Engineer: The target is the neurotrophic factor BDNF (precursor form) from Xiphophorus maculatus: HSDPSRRGELSVCDSISQWVTAVDKKTAIDMSGQTVTVMEKVPVPNGQLKQYFYETKCNPMGYTKDGCRGIDKRHYTSQCRTTQSYVRALTMDSKKKIGWRFIRIDTSCVCTLTIKRGR

The starting binder is a nanobody: QVQLQESGGGLVQAGGSLRLSCTTSGFTYRYYQLSWFRQAPGEEREFVGAILLGTGFIDYADSVKGRFTISRDNAKNTFYLQMNSLKTEDTAVYYCAKRPYTYDGPVSDDDDYWGQGTQVTVSS

Backbone model:
Amino acid sequence: HSDPSRRGELSVCDSISQWVTAVDKKTAIDMSGQTVTVMEKVPVPNGQLKQYFYETKCNPMGYTKDGCRGIDKRHYTSQCRTTQSYVRALTMDSKKKIGWRFIRIDTSCVCTLTIKRGR
Amino acid sequence: QVQLQESGGGLVQAGGSLRLSCTTSGFTYRYYQLSWFRQAPGEEREFVGAILLGTGFIDYADSVKGRFTISRDNAKNTFYLQMNSLKTEDTAVYYCAKRPYTYDGPVSDDDDYWGQGTQVTVSS
């Protein structure tokens, strides 16, 4: 029985996840920091596939929008932060070259602590 | 060995039309971007338009949108650039280029295959 909810476990940060497409994510940032256009479809031998990305970010309407759960506020300030990872996507750069590039997508919501001084 | 050859260039009066062709031999990739670029003397190459084979995606530079059309003859492995309502600023050497990629990941993207170019001159 490893289910956190059955044992009174709570997430430290509230997050939301969703599938997004090039309609929702028309541009993205690549590994070089350049803005690229996300292509809607990828050609395959017998047709084409729509590009999808599974994004996870901190829930802006969640209970942890103003701080992480379970933190000793005497010693720490805390913030839930969305983090990004790179995934491969078919994209077009500013020079109109289509190619596979790694782009940043939102992939997690993590707690960041800052140590307080003088408390 | 891959060879791309442009043809159909020439002298035309402003407001006229030309159709350029791009033919290829020795190119074995099934997935590629076909692009048209142009270069006037003393300037850098300028993007004109592109088609991504396999998806039907087509894009044009703003300066030619609505006047130029890219098309393909599947039976002949030939791409065309139909240029209408030509202006003197369209005067340039026109190049076709092919950029291969695979459906499942990167192919080397450091080499495009380029043709020799064809001169288009638009007189006033």

Where do they meet?

Analyst: Mostly along target strands, where hydrophobic M39, P43, L90, M92, I98 and W100 accompany positively charged K96 and K97. Numbering is sequential along each chain, with no antibody scheme. Structures and outcomes alike are computed, not measured, and reflect how a model rates each variant's interface.

Engineer: What does L52M+G54Y do in the binder's CDR2?

Analyst: L52 rests on target I98, while G54 grazes target P43, G47 and Q48. The modelled interface deteriorates. No reliable pose emerges, so crowding by tyrosine is only a guess.

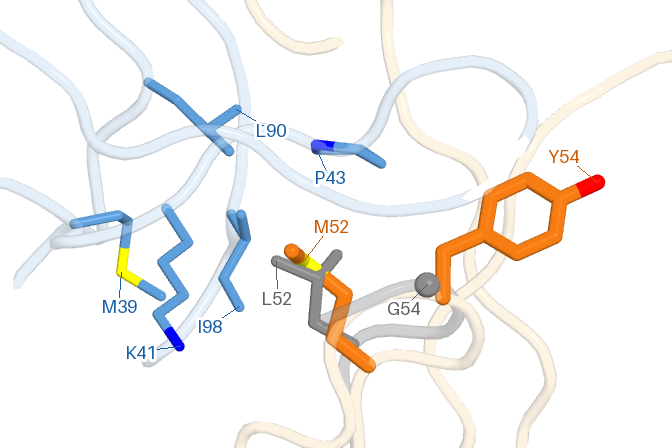
L52M+G54Y near target P43, L90 and I98, with old side chains gray, new ones orange and target residues blue. The close-ups each come from a single predicted structure, whose polar contacts are dashed; the description keeps to bonds found in a majority of the models.

Engineer: And T55E?

Analyst: T55 lies against target K41, V42 and P43. The predicted effect is negative. The binder's placement is uncertain, but this spot may prefer a small, neutral side chain.

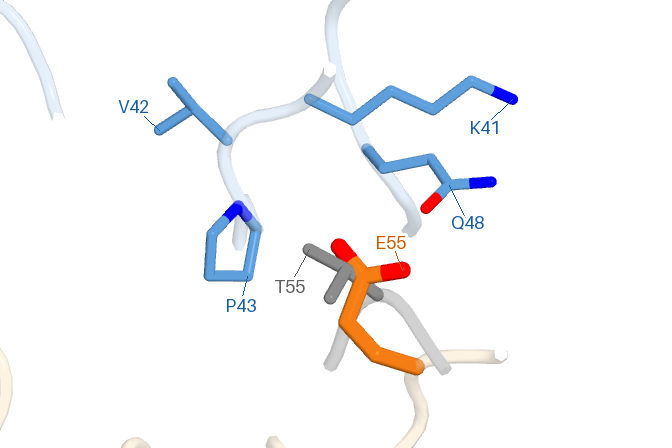
T55E, laid onto the earlier pose, beside target K41, V42, P43 and Q48.

Engineer: What about Y31P+R99K?

Analyst: Y31 in CDR1 covers target P43 and V44, hydrogen-bonding to the latter's backbone. R99 in CDR3 leans on target K97 despite their like charges and hydrogen-bonds to the target's I98 backbone. The interface deteriorates in the model. Either anchor might be lost, but there is no dependable pose to check.

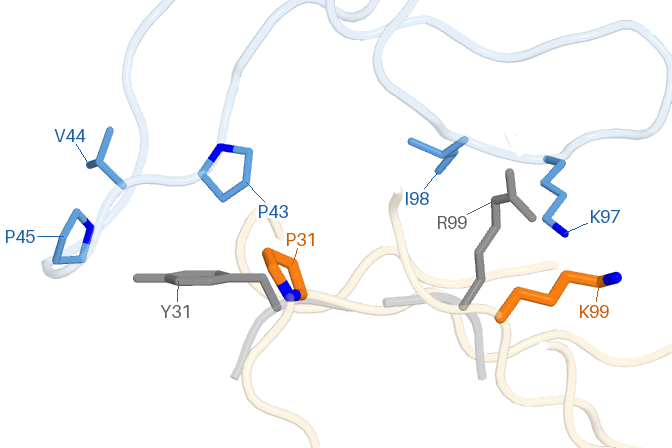
Y31P+R99K with target P43, V44, K97 and I98.

Engineer: How does T55W+P106I fare?

Analyst: T55 meets target K41 through P43, and P106 in CDR3 sits on target W100. The prediction is negative, with the pose unresolved. Extra bulk at either position could be responsible.

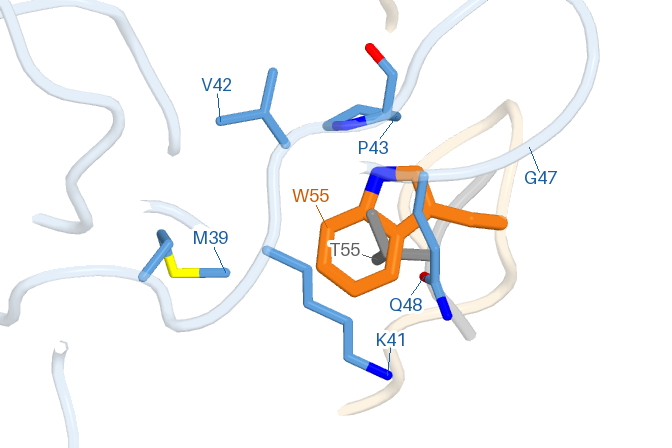
T55W among target K41, V42, P43 and Q48.

Engineer: And F57Y+P106G?

Analyst: F57 in CDR2 contacts target M39 and M92, and P106 contacts target W100. This candidate's modelled interface deteriorates, and its geometry is unreliable. A hydroxyl may suit the methionines poorly, or glycine may loosen the loop.

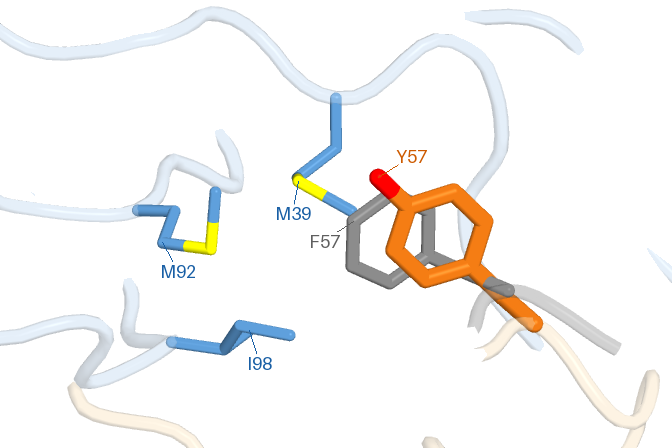
F57Y, laid onto the earlier pose, near target M39, M92 and I98.

Engineer: What happens with L53S?

Analyst: L53 in CDR2 only brushes target P43. The modelled interface improves, making this candidate the template for further mutations. Serine has no steady target contact, but binder V107 now meets target R101. Binder Y31 loses its backbone hydrogen bond, and binder F57 and Y103 leave target M92 and V44, respectively. The benefit is probably indirect, perhaps from the loops settling differently.

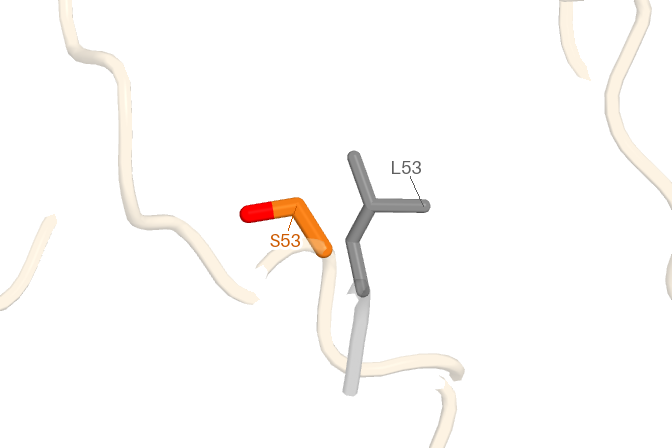
L53S, with no target residue close enough to draw.

Engineer: What does R99L+Y103M do in CDR3?

Analyst: In the template, R99 touches target K97 and bonds to the target's I98 backbone, while Y103 lies on target R88 and W100. The predicted effect is positive, and both mutations carry forward. L99 keeps the K97 contact without the hydrogen bond, and M103 forms a backbone hydrogen bond to target R88. The pose shifts: framework F37 and F47 gain contacts with target K96 and M92, while binder D59 loses its salt bridge to target K96. Neither mutation can be credited alone.

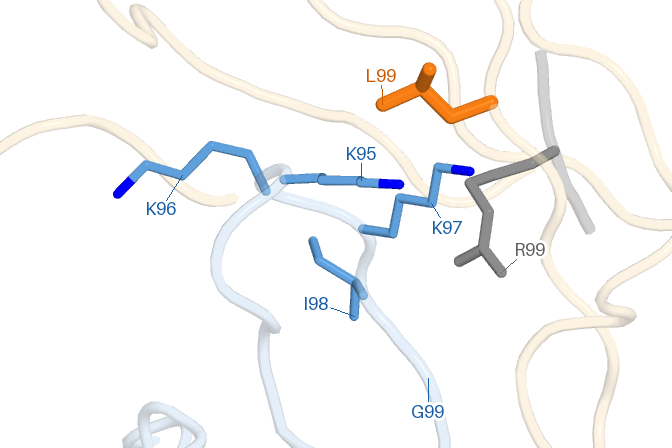
R99L beside target K96, K97 and I98.

Engineer: And L99R+Y101I?

Analyst: L99 touches target K97, and Y101 in CDR3 rests on target G99 and W100, hydrogen-bonding to the latter. The interface improves in the model, so this becomes the template. R99 regains its bond to the backbone of target I98, and I101 nestles against that same residue. The pose shifts again, trading the recent framework contacts for binder Y31 on target P43 and V44, and binder T55 on target Q48. Combining a hydrogen bond and hydrophobic contact at target I98 plausibly helps.

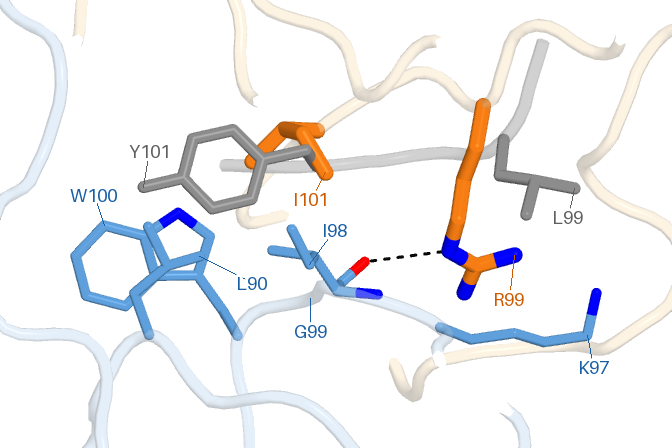
L99R+Y101I near target K97, I98 and W100, with the old binder laid onto the new pose.

Engineer: What about F57L?

Analyst: F57 now spans target M39, M92 and I98. The predicted effect is strongly negative. Leucine just grazes M39, suggesting that it takes a broad ring to bridge this hydrophobic patch.

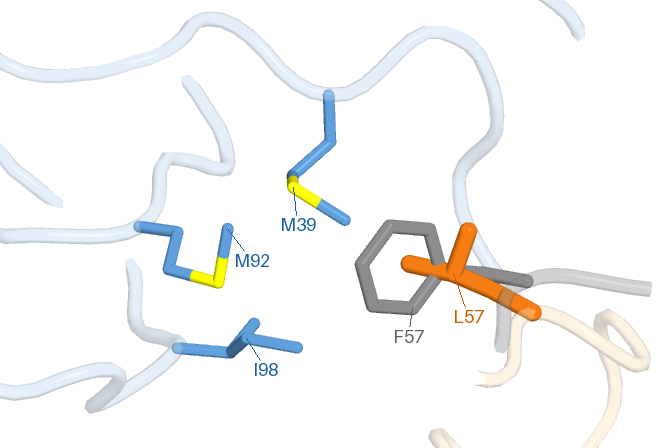
F57L facing target M39, M92 and I98.

Engineer: And G54P?

Analyst: G54 skims target P43, G47 and Q48. The modelled interface deteriorates sharply, although proline contacts P43 and binder R30 gains a hydrogen bond to the target's P45 backbone. Those contacts don't explain the drop. CDR2 may need glycine's small size or backbone freedom.

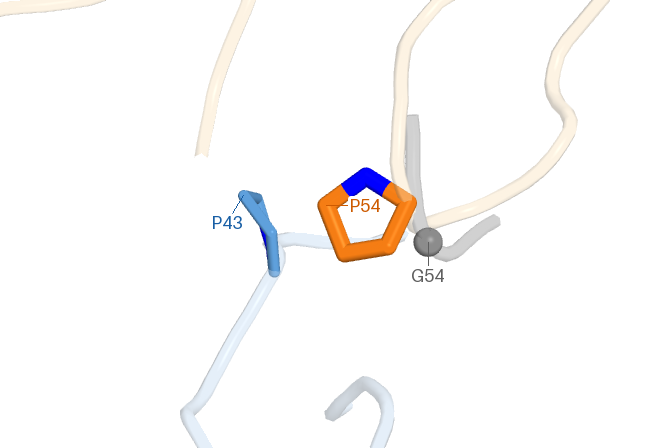
G54P next to target P43.

Engineer: What does V107L change?

Analyst: V107 in CDR3 sits against target G99 and R101. The predicted effect is neutral, so the template stays. Leucine has no steady target contact, but binder T55 picks up target K41, possibly compensating.

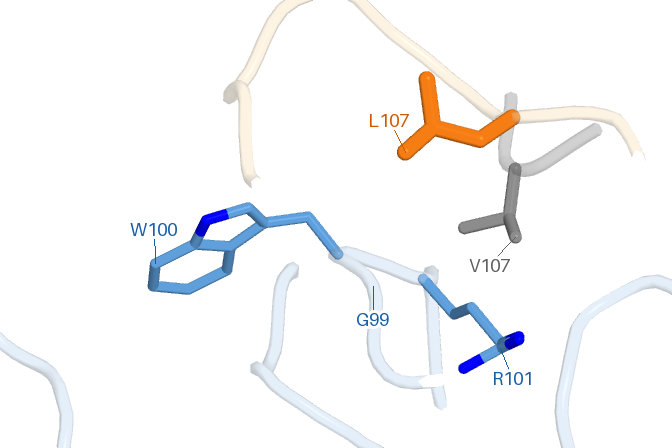
V107L near target G99, W100 and R101.

Engineer: How about G54W?

Analyst: This replaces the glycine lightly touching target P43, G47 and Q48, and the prediction is strongly negative. Tryptophan reaches target P43 and L90, but binder T55 loses P43, and binder F57 loses target M92 and I98. As with proline, replacing glycine seems to disturb the fit of CDR2.

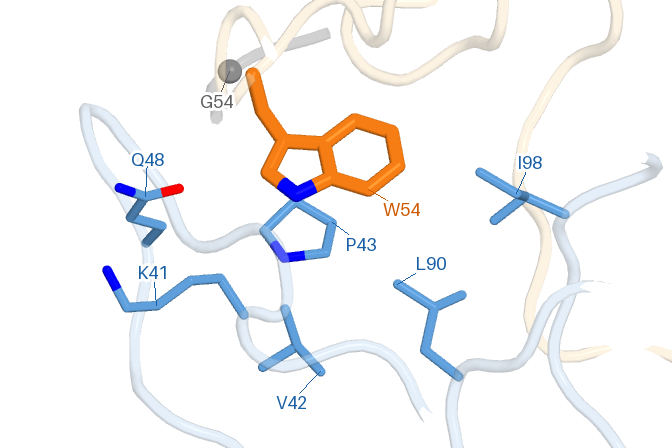
G54W with target P43, Q48, L90 and I98.

Engineer: And Y31W+R99L?

Analyst: Y31 covers target P43 and V44, while R99 engages target K97 and the I98 backbone. The modelled interface deteriorates greatly. W31 adds target P45, but L99 hardly reaches target K96 and K97, and binder I101 and M103 lose target I98 and R88, respectively. Losing arginine's hydrogen bond may unseat CDR3. However, L99 also appears in an improved candidate, so context or W31 could matter.

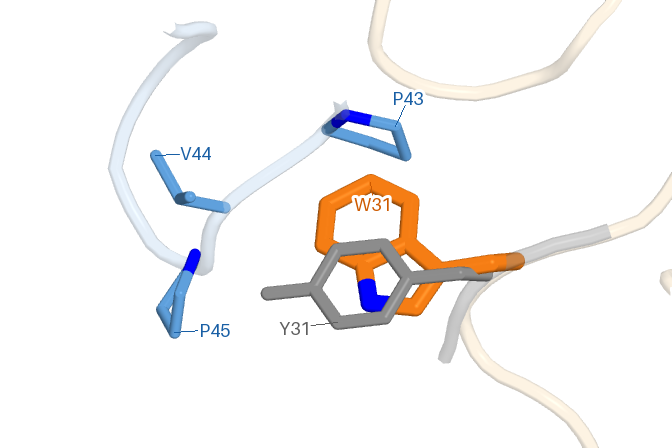
Y31W beside target P43, V44 and P45.

Engineer: What comes of T102L+M103F?

Analyst: In CDR3, T102 brushes target W100, and M103 rests on target R88 and W100. The modelled interface is essentially unchanged, and the template stays. L102 remains peripheral, while F103 keeps both contacts and adds a backbone hydrogen bond to R88. A ring apparently covers this surface about as well as methionine.

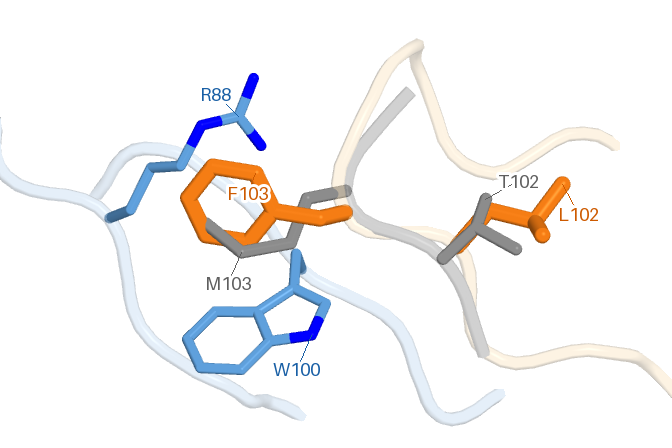
T102L+M103F near target R88 and W100.

Engineer: And F57T+V107T?

Analyst: F57 bridges target M39, M92 and I98, and V107 meets target G99 and R101. The predicted effect is negative. Both threonines make only glancing contact, though binder T55 gains target K41 and V42. Lost hydrophobic coverage is a likely cause, consistent with F57L.

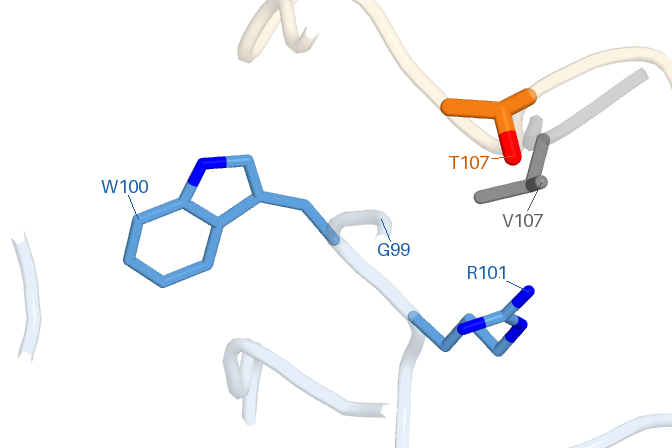
V107T alongside target G99, W100 and R101.

Engineer: What about L34M+M103Y?

Analyst: L34 in CDR1 has no steady target contact, while M103 touches target R88 and W100. The prediction is about level, leaving the template in place. M34 stays out of the interface, and Y103 makes the same contacts as F103, suggesting tolerance for several large side chains there.

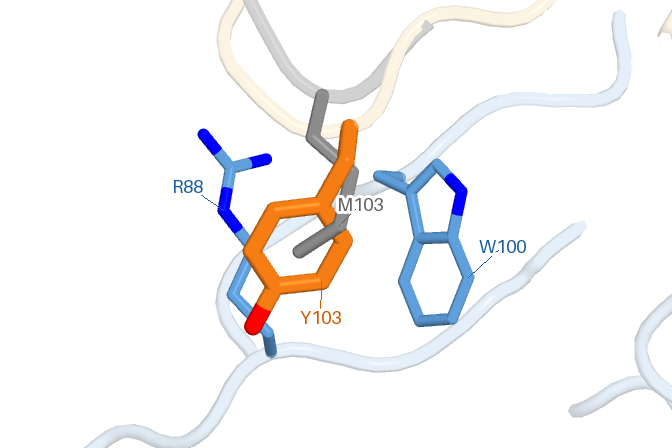
M103Y against target R88 and W100.

Engineer: And D59M+I101F?

Analyst: D59 in CDR2 forms a salt bridge with target K96 in this template, and I101 contacts target I98. The interface deteriorates severely in the model. M59 meets target M39 and M92, and F101 spreads over target L90, I98 and G99. Meanwhile, binder F57 and M103 lose target M92 and R88, and binder D109 loses its salt bridge with target K95. Lost charge pairing, crowding or both may outweigh the added contact.

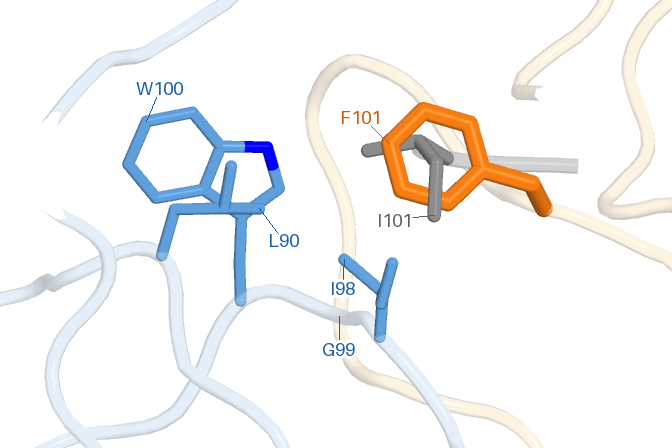
I101F among target L90, I98, G99 and W100.

Engineer: Which candidate ranks highest overall?

Analyst: The one carrying L53S+Y101I+Y103M. Its modelled interface is far better than the starting one and is predicted with moderate confidence. Its sequence is: QVQLQESGGGLVQAGGSLRLSCTTSGFTYRYYQLSWFRQAPGEEREFVGAILSGTGFIDYADSVKGRFTISRDNAKNTFYLQMNSLKTEDTAVYYCAKRPITMDGPVSDDDDYWGQGTQVTVSS

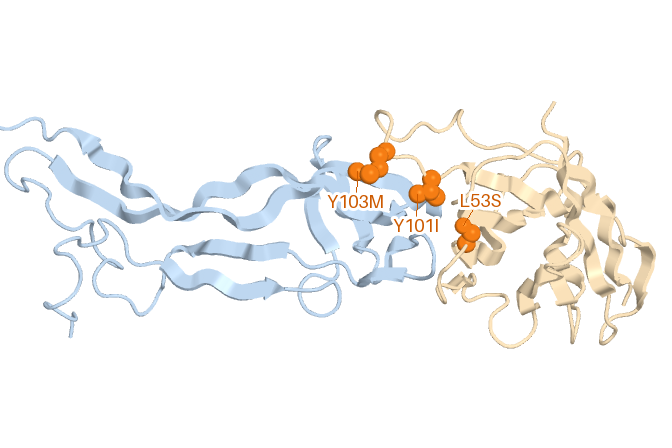
The whole final complex, target pale blue and binder pale orange, with the L53S+Y101I+Y103M side chains as orange spheres.

Engineer: What does this target want from a binder?

Analyst: The predictions favor hydrophobic binder residues around target I98: L52, I101 and the ring of F57, which also covers target M39 and M92. Binder Q33 and R99 add hydrogen bonds to that strand's backbone, and acidic binder D59, D109 and D112 pair with target K96, K95 and K97, though no candidate isolates their contributions. Aromatic binder Y31 covers target P43 and V44, while methionine, phenylalanine or tyrosine at binder 103 suits target R88 and W100.

In CDR2, the predictions favor serine over leucine at 53, glycine at 54 and threonine at 55. They argue against proline or bulk at 54, a negative charge at 55 and a smaller side chain at 57, and they suggest caution wherever a new contact displaces established ones.